Mutational analysis of a minibinder against a recombinase catalytic domain

The target was a resolvase/invertase-type recombinase catalytic domain-containing protein.

Target sequence: MTPREQTAAPVVLYVCADRAGRASSEATQRAEAEGQAFAQERGLTITEVVTDTYGESDPVRRSGWRRVRQLAQTGDVTAVLVRWPSVIAPECASDLRHREAAWLRDHGVRVQYTWAPLSSKSSEAG

Starting binder sequence: SFLLIFLLRALKEAEKNKPESSGELENILMDALEEAVKKYGIKNAEELAEKVRKIIKNSGLKAYEKIKELAKKEAQ

Predicted starting complex, target first:
């Protein structure tokens, strides 16, 4: 039996760090850099970076998050990378965040947090 | 204390950005926390993140006033 050659798992990076009508902030730049580093460390390929602006607590009402759902429905990605839970939905609307995570899981897509205190690192040595 | 350093940084960023939703405020607080972690090597970042989440859950957009109260208390 010949093992199939593996390619880097495709993922989408989702960023929501700016208010509408403002220039891209340093926070957006940091979120993108952190997501790229996370993907590089784990052998993931970011095939699309999707952005939204603040304002709407319900992710399905954001155009960028709807694009994330579309990628999940078509099987184009295995995970969505977000910096921390509030990128998806604020804690006061955490039921919406849990709903979306469950929906994505049903489509074979995991939510992965890129912020180091919330992520696992198997290779760290002191 | 690292809590005070984080709270003061968070207040400055919130005043600058004047967030219009609890989601925006929570993300500003988390970004301020990450910057403090990087600058000062904070080792209890997950614990501080939990405090952010609890403040937002309990106060929503009014969390700014709660953070001001905490910073004053921590500074005494």
């Amino acid at each position: 039996m010949t093992p199939r050659e593996q390619t880097a798992a495709p993922v989408v990076l989702y960023v929501c760090a700016d208010r509408a009508g403002r220039a891209s902030s340093e926070a957006t730049q940091r979120a993108e850099a952190e997501g790229q580093a996370f993907a590089q460390e784990r052998g993931l390929t970011i095939t699309e970076v999707v952005t939204d602006t603040y304002g709407e607590s319900d992710p399905v009402r954001r155009s960028g998050w709807r694009r994330v759902r579309q990628l999940a429905q078509t099987g184009d990605v295995t995970a969505v990378l977000v910096r921390w839970p509030s990128v998806i939905a604020p804690e006061c609307a955490s039921d919406l965040r849990h709903r979306e995570a469950a929906w994505l899981r049903d489509h074979g897509v995991r939510v992965q947090y890129t912020w180091a205190p919330l992520s696992s690192k198997s290779s760290e040595a002191g | 204390s690292f809590l005070l350093i984080f709270l003061l940084r968070a207040l400055k960023e919130a005043e600058k950005n004047k967030p219009e939703s609890s989601g925006e405020l929570e993300n500003i607080l988390m970004d301020a926390l990450e910057e403090a972690v990087k600058k000062y090597g904070i080792k209890n970042a997950e614990e501080l993140a939990e405090k952010v989440r609890k403040i937002i859950k309990n106060s929503g957009l009014k969390a700014y006033e709660k953070i001001k109260e905490l910073a004053k208390k921590e500074a005494q």

Every structure and binding outcome described here came from computation rather than experiment.

With K18H and E34L, predicted affinity fell sharply, and no reliable complex was obtained. Binder K18 had hydrogen-bonded through its backbone to target R19, while binder E34 had lain against target W84 and W115 and hydrogen-bonded to the latter. Leucine cannot form that side-chain bond, which may have contributed.

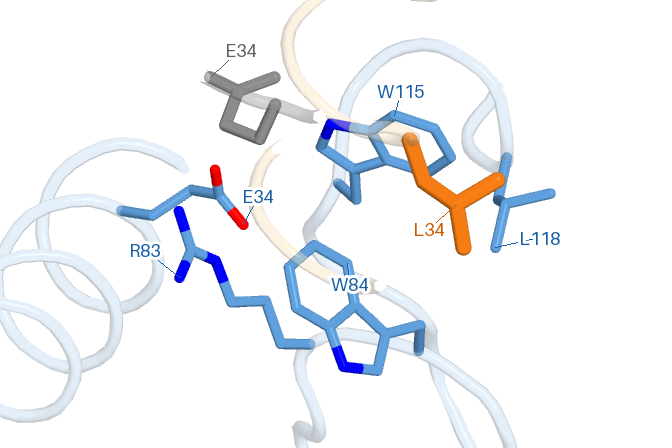
E34L overlaid on the parent pose near target W84 and W115, with the old side chain gray, the new one orange and target residues blue. Each close-up shows one of several predicted models, with close polar atoms joined by dashes; a bond that most other predictions lack is treated as absent in the text.

Against the parent sequence, K18G, M30K and L33F were predicted to lose heavily on binding, with no dependable pose. In binder helix 2, M30 had covered target W84 and W115, and L33 had touched W115. A charge and a bulkier ring may have suited this aromatic patch poorly.

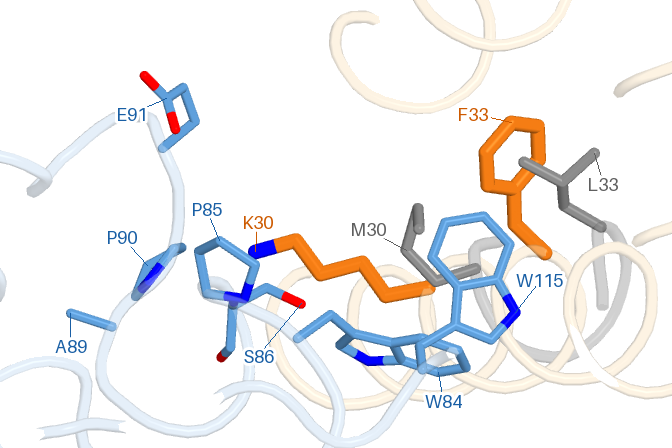
M30K and L33F overlaid on the parent pose near target W84, S86 and W115.

Comparing G23W and M30Q with the parent sequence gave the variant the predicted advantage, and both were carried forward. In helix 2, G23 had only grazed target Y54 and P90. W23 nestled among target C16, Y54 through S57, R62, A89 and P90, and hydrogen-bonded to the S86 backbone. Filling this pocket plausibly outweighed the loss of the target W115 contact at binder position 30.

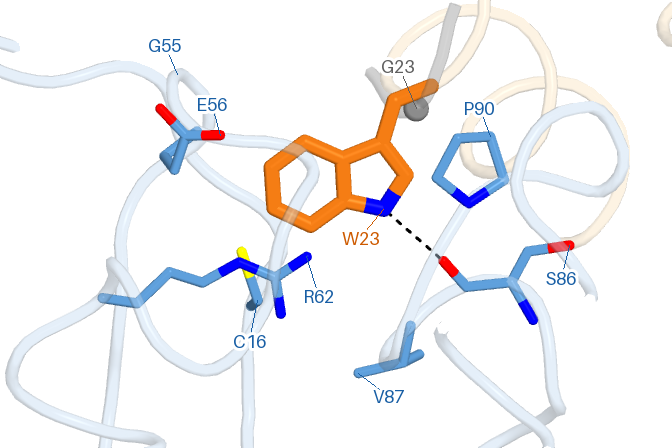
G23W among target C16, G55, E56, R62, S86 and P90.

With E15R and L33F, computed affinity dropped steeply. Position 15 in helix 1 made no stable target contact in either form. F33 lost the leucine's contact with target W115, as did binder A45, suggesting that the larger ring fitted badly.

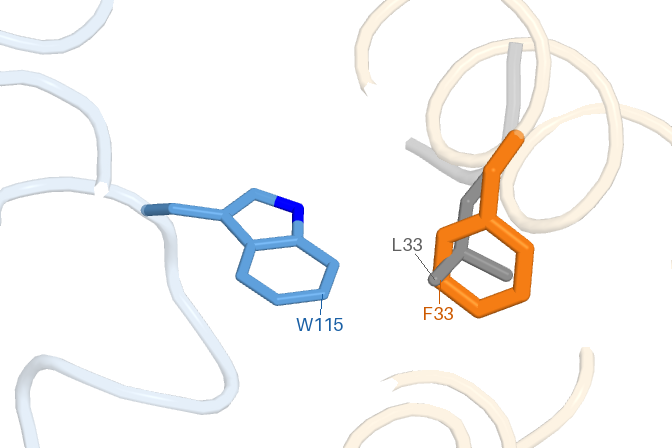
L33F and target W115.

Against the parent sequence, E46K, E50K and I56L, all in helix 3, were expected to bind less well. Binder position 46 exchanged packing on target L118 for a potentially repulsive approach to target K121. Position 50 stayed off the interface, and L56 only brushed target E91.

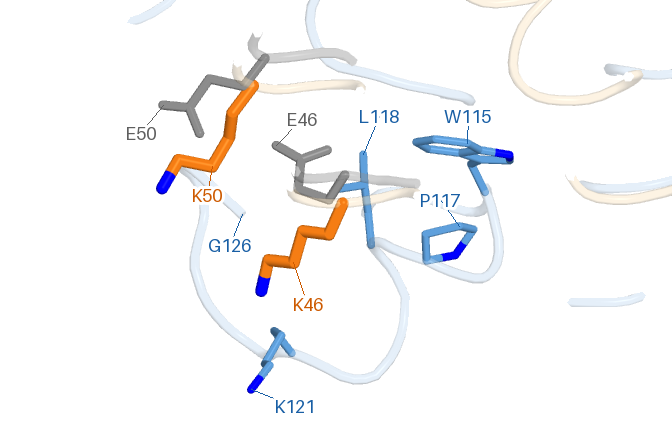
E46K and E50K with target P117, L118 and K121.

For E35D and R53A, the predicted advantage lay strongly with the parent sequence. The shorter D35 in helix 2 lost a salt bridge to target R30, and A53 in helix 3 still touched target E91 but could not pair with its charge. Losing both ion pairs was a plausible cause.

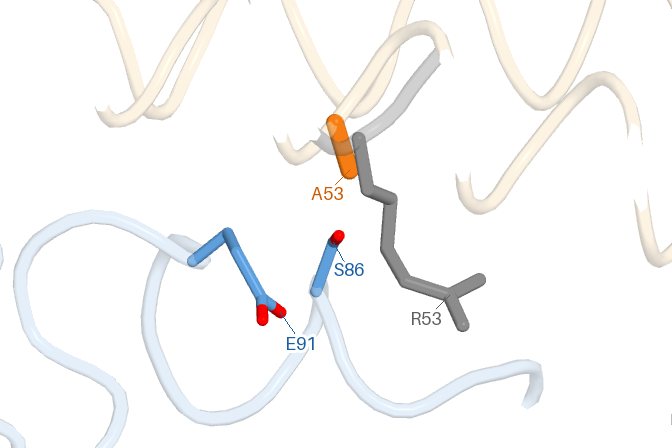
R53A with target S86 and E91.

After W23E, E26N and D31Q, modelled affinity fell greatly and the binder could not be placed reliably. These helix 2 mutations removed the pocket-filling ring, altered a residue that had hydrogen-bonded to target S86 and E91, and neutralized the partner of target R30 and R83. Their effects could not be separated.

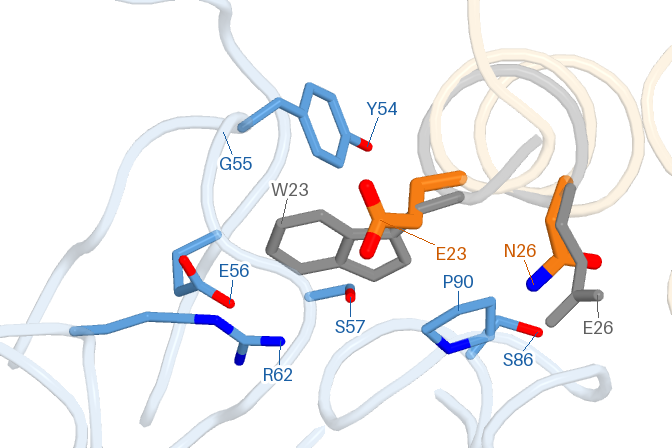
W23E and E26N overlaid on the parent pose near target Y54, R62, S86 and P90.

Relative to the parent sequence, E26L, E35A and R53L were predicted to bind far worse, with an uncertain pose. Their nonpolar side chains could not reproduce the hydrogen bond to target S86 or the salt bridges to target R30 and E91, respectively, suggesting that some of this polar pairing mattered.

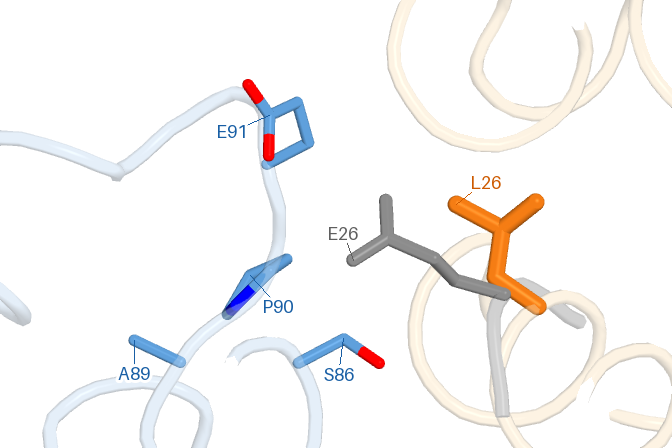
E26L with target S86, A89, P90 and E91.

The comparison of E34D, E35R and K57R with the parent sequence was a predicted near tie, and the parent was retained. Binder D34 kept the hydrogen bond to target W115 and gained a salt bridge to target R83, while R57 in helix 3 paired with target E91. These gains may have offset placing R35 beside the like-charged target R30.

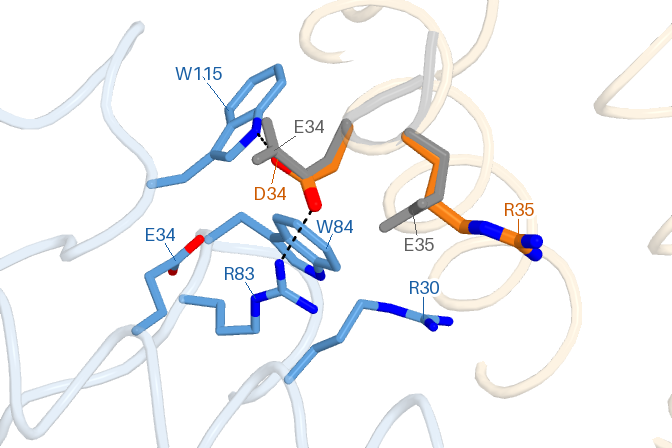
E34D and E35R with target R30, R83, W84 and W115.

With K18E, E24Y and K57F, expected affinity decreased markedly, and no trustworthy pose emerged. In helix 2, E24 had touched target Y54 and formed a salt bridge with target R19, which tyrosine could not replace. Loop residue K18 had only skimmed R19, and K57 had rested on target E91 and C92, perhaps too polar a site for phenylalanine.

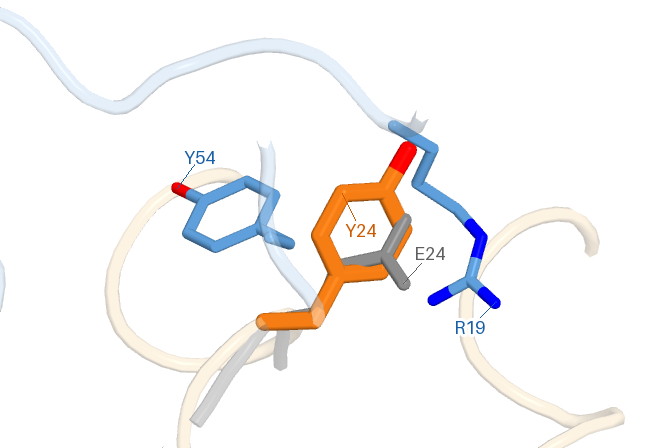
E24Y with target R19 and Y54.

Against the parent sequence, E20L, D31H and L33S lost heavily on predicted binding and gave no convincing complex. Loop residue E20 had paired with target R19, D31 with target R30 and R83, and L33 had contacted target W115. Charge pairing and hydrophobic cover were probably weakened together.

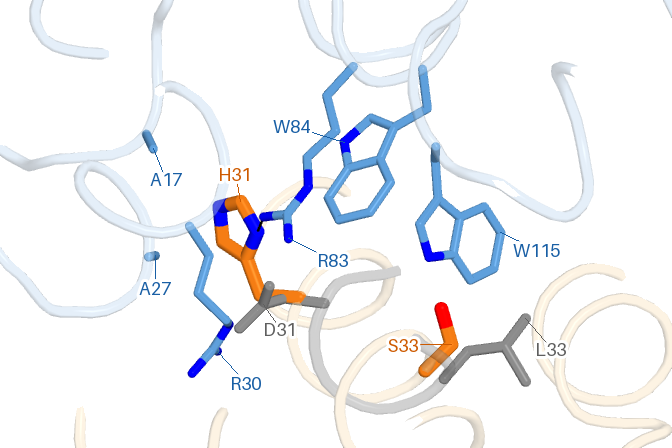
D31H and L33S overlaid on the parent pose near target R30, R83, W84 and W115.

For E13K, E46K and L61G, the computed advantage went to the variant, which became the parent sequence. Positions 13 in helix 1 and 61 in a loop had no persistent target contacts, and K46 touched target L118 as E46 had. The contacts did not explain the gain, and E46K had also appeared in a poorer variant.

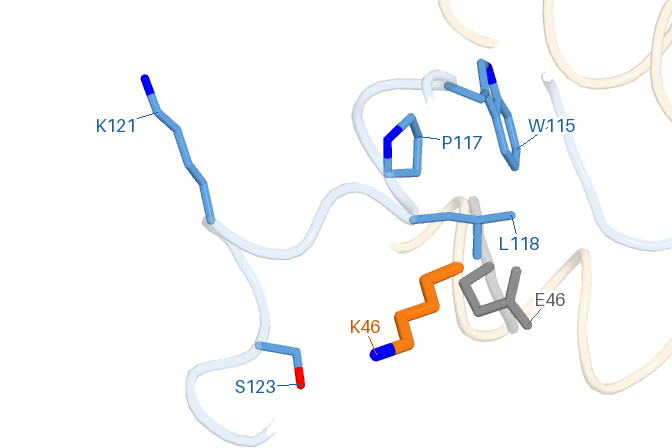
E46K with target P117, L118 and K121.

With L33F and E47K, predicted affinity declined sharply. Position 47 in helix 3 stayed off the interface. F33 kept contact with target W115 this time, although binder A45 again lost it. Every variant containing L33F had fared much worse, suggesting a poor fit, although it was never tested alone.

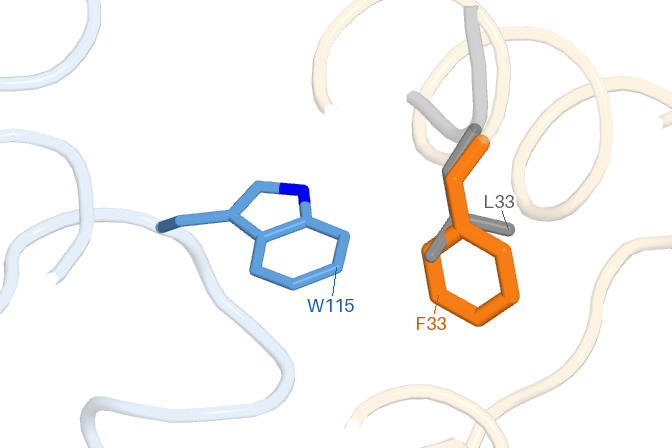
L33F beside target W115.

Against the parent sequence, Q30M, K51E and I56L were predicted to win by a wide margin, and all were kept. The restored M30 reached target W115 as well as W84. Binder E51 made no lasting contact, and L56 touched target E91 as I56 had. Binder E26 and N27 gained hydrogen bonds to the backbones of target C92 and V87, respectively, and binder E34 gained a salt bridge to target R30, while D31 lost one to target R83. Better coverage of the tryptophans was a plausible but unisolated cause.

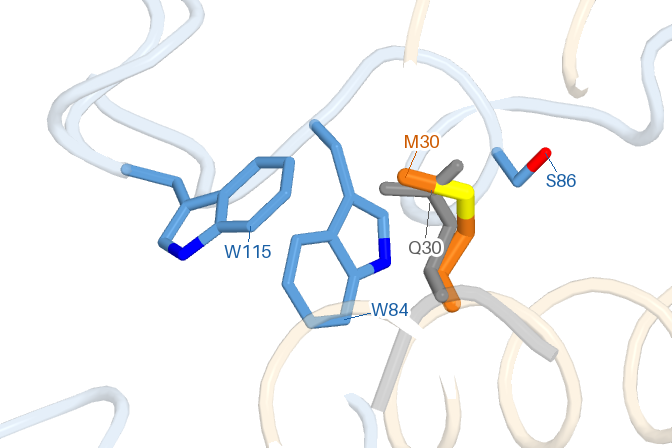
Q30M with target W84, S86 and W115.

Setting S22K, W23Q and M30I against the parent sequence gave the parent a large predicted advantage. Loop residue K22 packed against target P90 and C92, and I30 still touched both target tryptophans. Q23 retained target Y54 and hydrogen-bonded to the G55 and V87 backbones, but gave up most of the pocket contacts, probably the main cost.

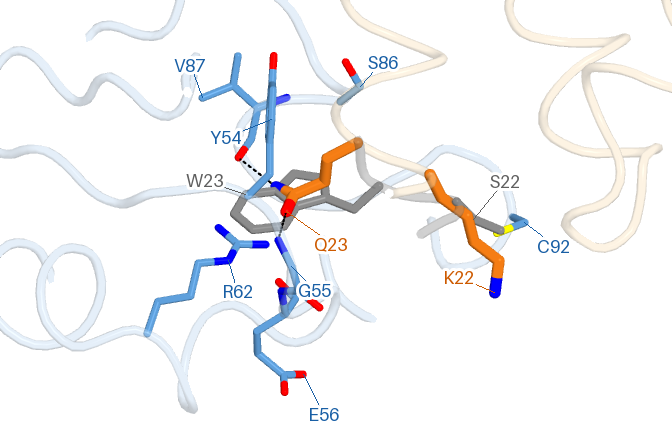
W23Q and S22K with target Y54, G55, V87 and C92.

With N27Q and K57S, modelled affinity fell steeply. In helix 2, the longer Q27 kept its hydrogen bond to target W84 but bonded to the target backbone at C16 instead of S86 and V87. Binder W23 also lost contact with target G55 and A89, suggesting that the extra length disturbed its seating. Position 57 switched its hydrogen bond from target S94 to E91.

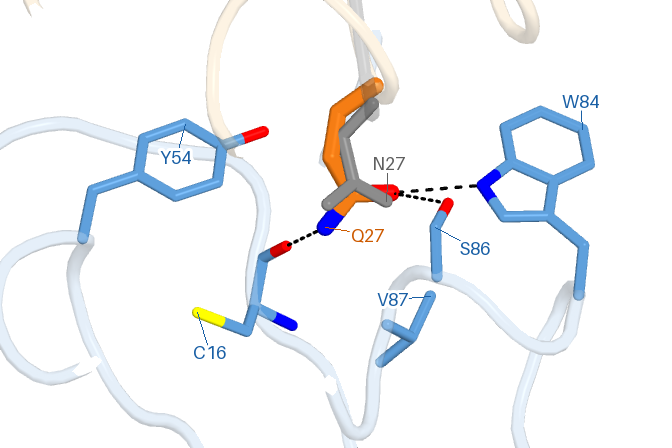
N27Q with target C16, Y54, W84, S86 and V87.

Relative to the parent sequence, E24S, M30F and E35N were expected to bind far more weakly. S24 lost the salt bridge to target R19, and binder E34 lost those to target R30 and R83, whereas N35 gave up only a marginal contact. F30 touched target W84, S86 and W115, so lost charge pairing seemed a likelier cause than lost packing.

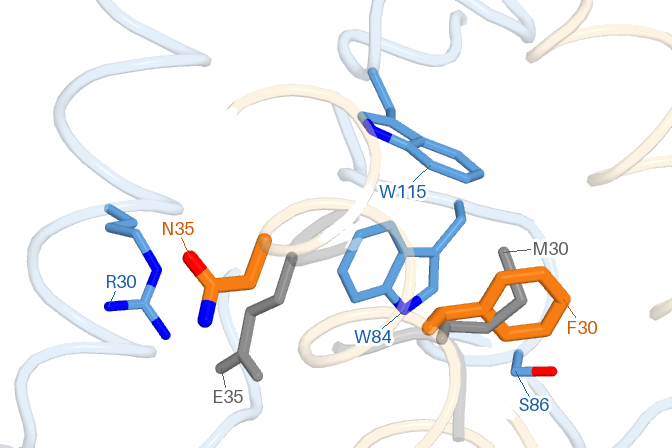
M30F and E35N with target R30, W84, S86 and W115.

For N17S, V37M and K46A, the computed comparison strongly favored the parent sequence. Their own contacts explained little: S17 in helix 1 kept its backbone hydrogen bond to target R19, M37 in helix 2 still touched target W115, and A46 lay against target P117. The cost may have been indirect, since binder E20 and E34 lost salt bridges to target R19 and R30, and E26 lost its bond to target C92.

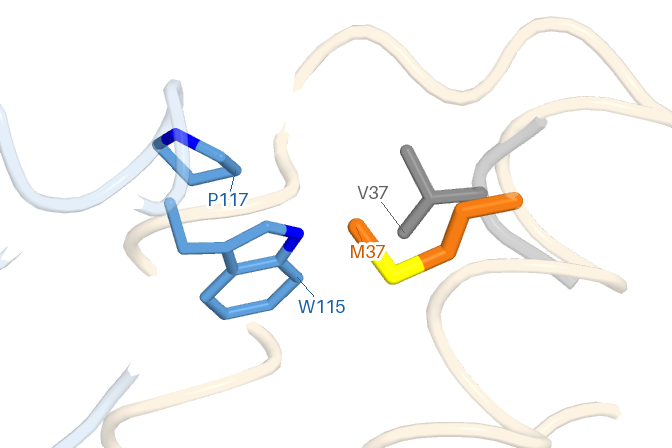
V37M with target W115 and P117.

The best design was the variant produced by Q30M, K51E and I56L. It differed from the start by E13K, G23W, E46K, K51E, I56L and L61G, had a confidently modelled interface, and was predicted to bind far better.

Final binder sequence: SFLLIFLLRALKKAEKNKPESSWELENILMDALEEAVKKYGIKNAKELAEEVRKILKNSGGKAYEKIKELAKKEAQ

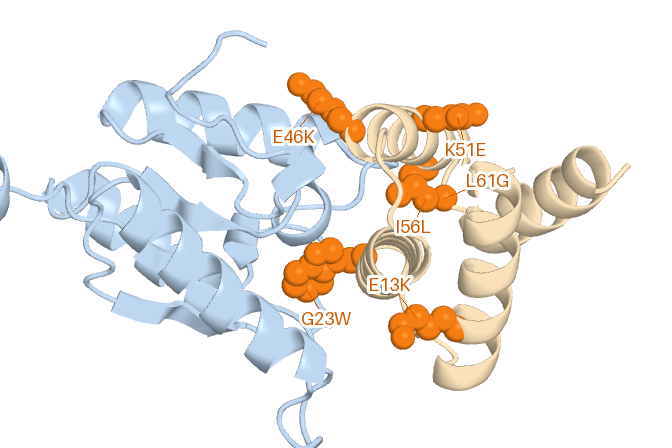
The final complex, with the target pale blue, the binder pale orange and side chains differing from the start as orange spheres.

Overall, the predictions favored an interface carried by binder helix 2, although mutations came in groups and individual preferences remained inferences. They favored tryptophan at 23 to fill the pocket around target Y54 and P90, and E26 and the short amide N27 to hydrogen-bond along target W84 to C92. Flexible, nonpolar M30 and modestly sized L33, V37 and A49 covered the target W84 and W115 patch. Acidic residues at binder 20 and 24 met target R19, those at 31 and 34 met the target R30 and R83 pair, and basic binder R53 met target E91. The predictions disfavored variants that shrank W23, lengthened N27, placed a charge at 30, enlarged L33 or V37, or removed salt bridges without compensation.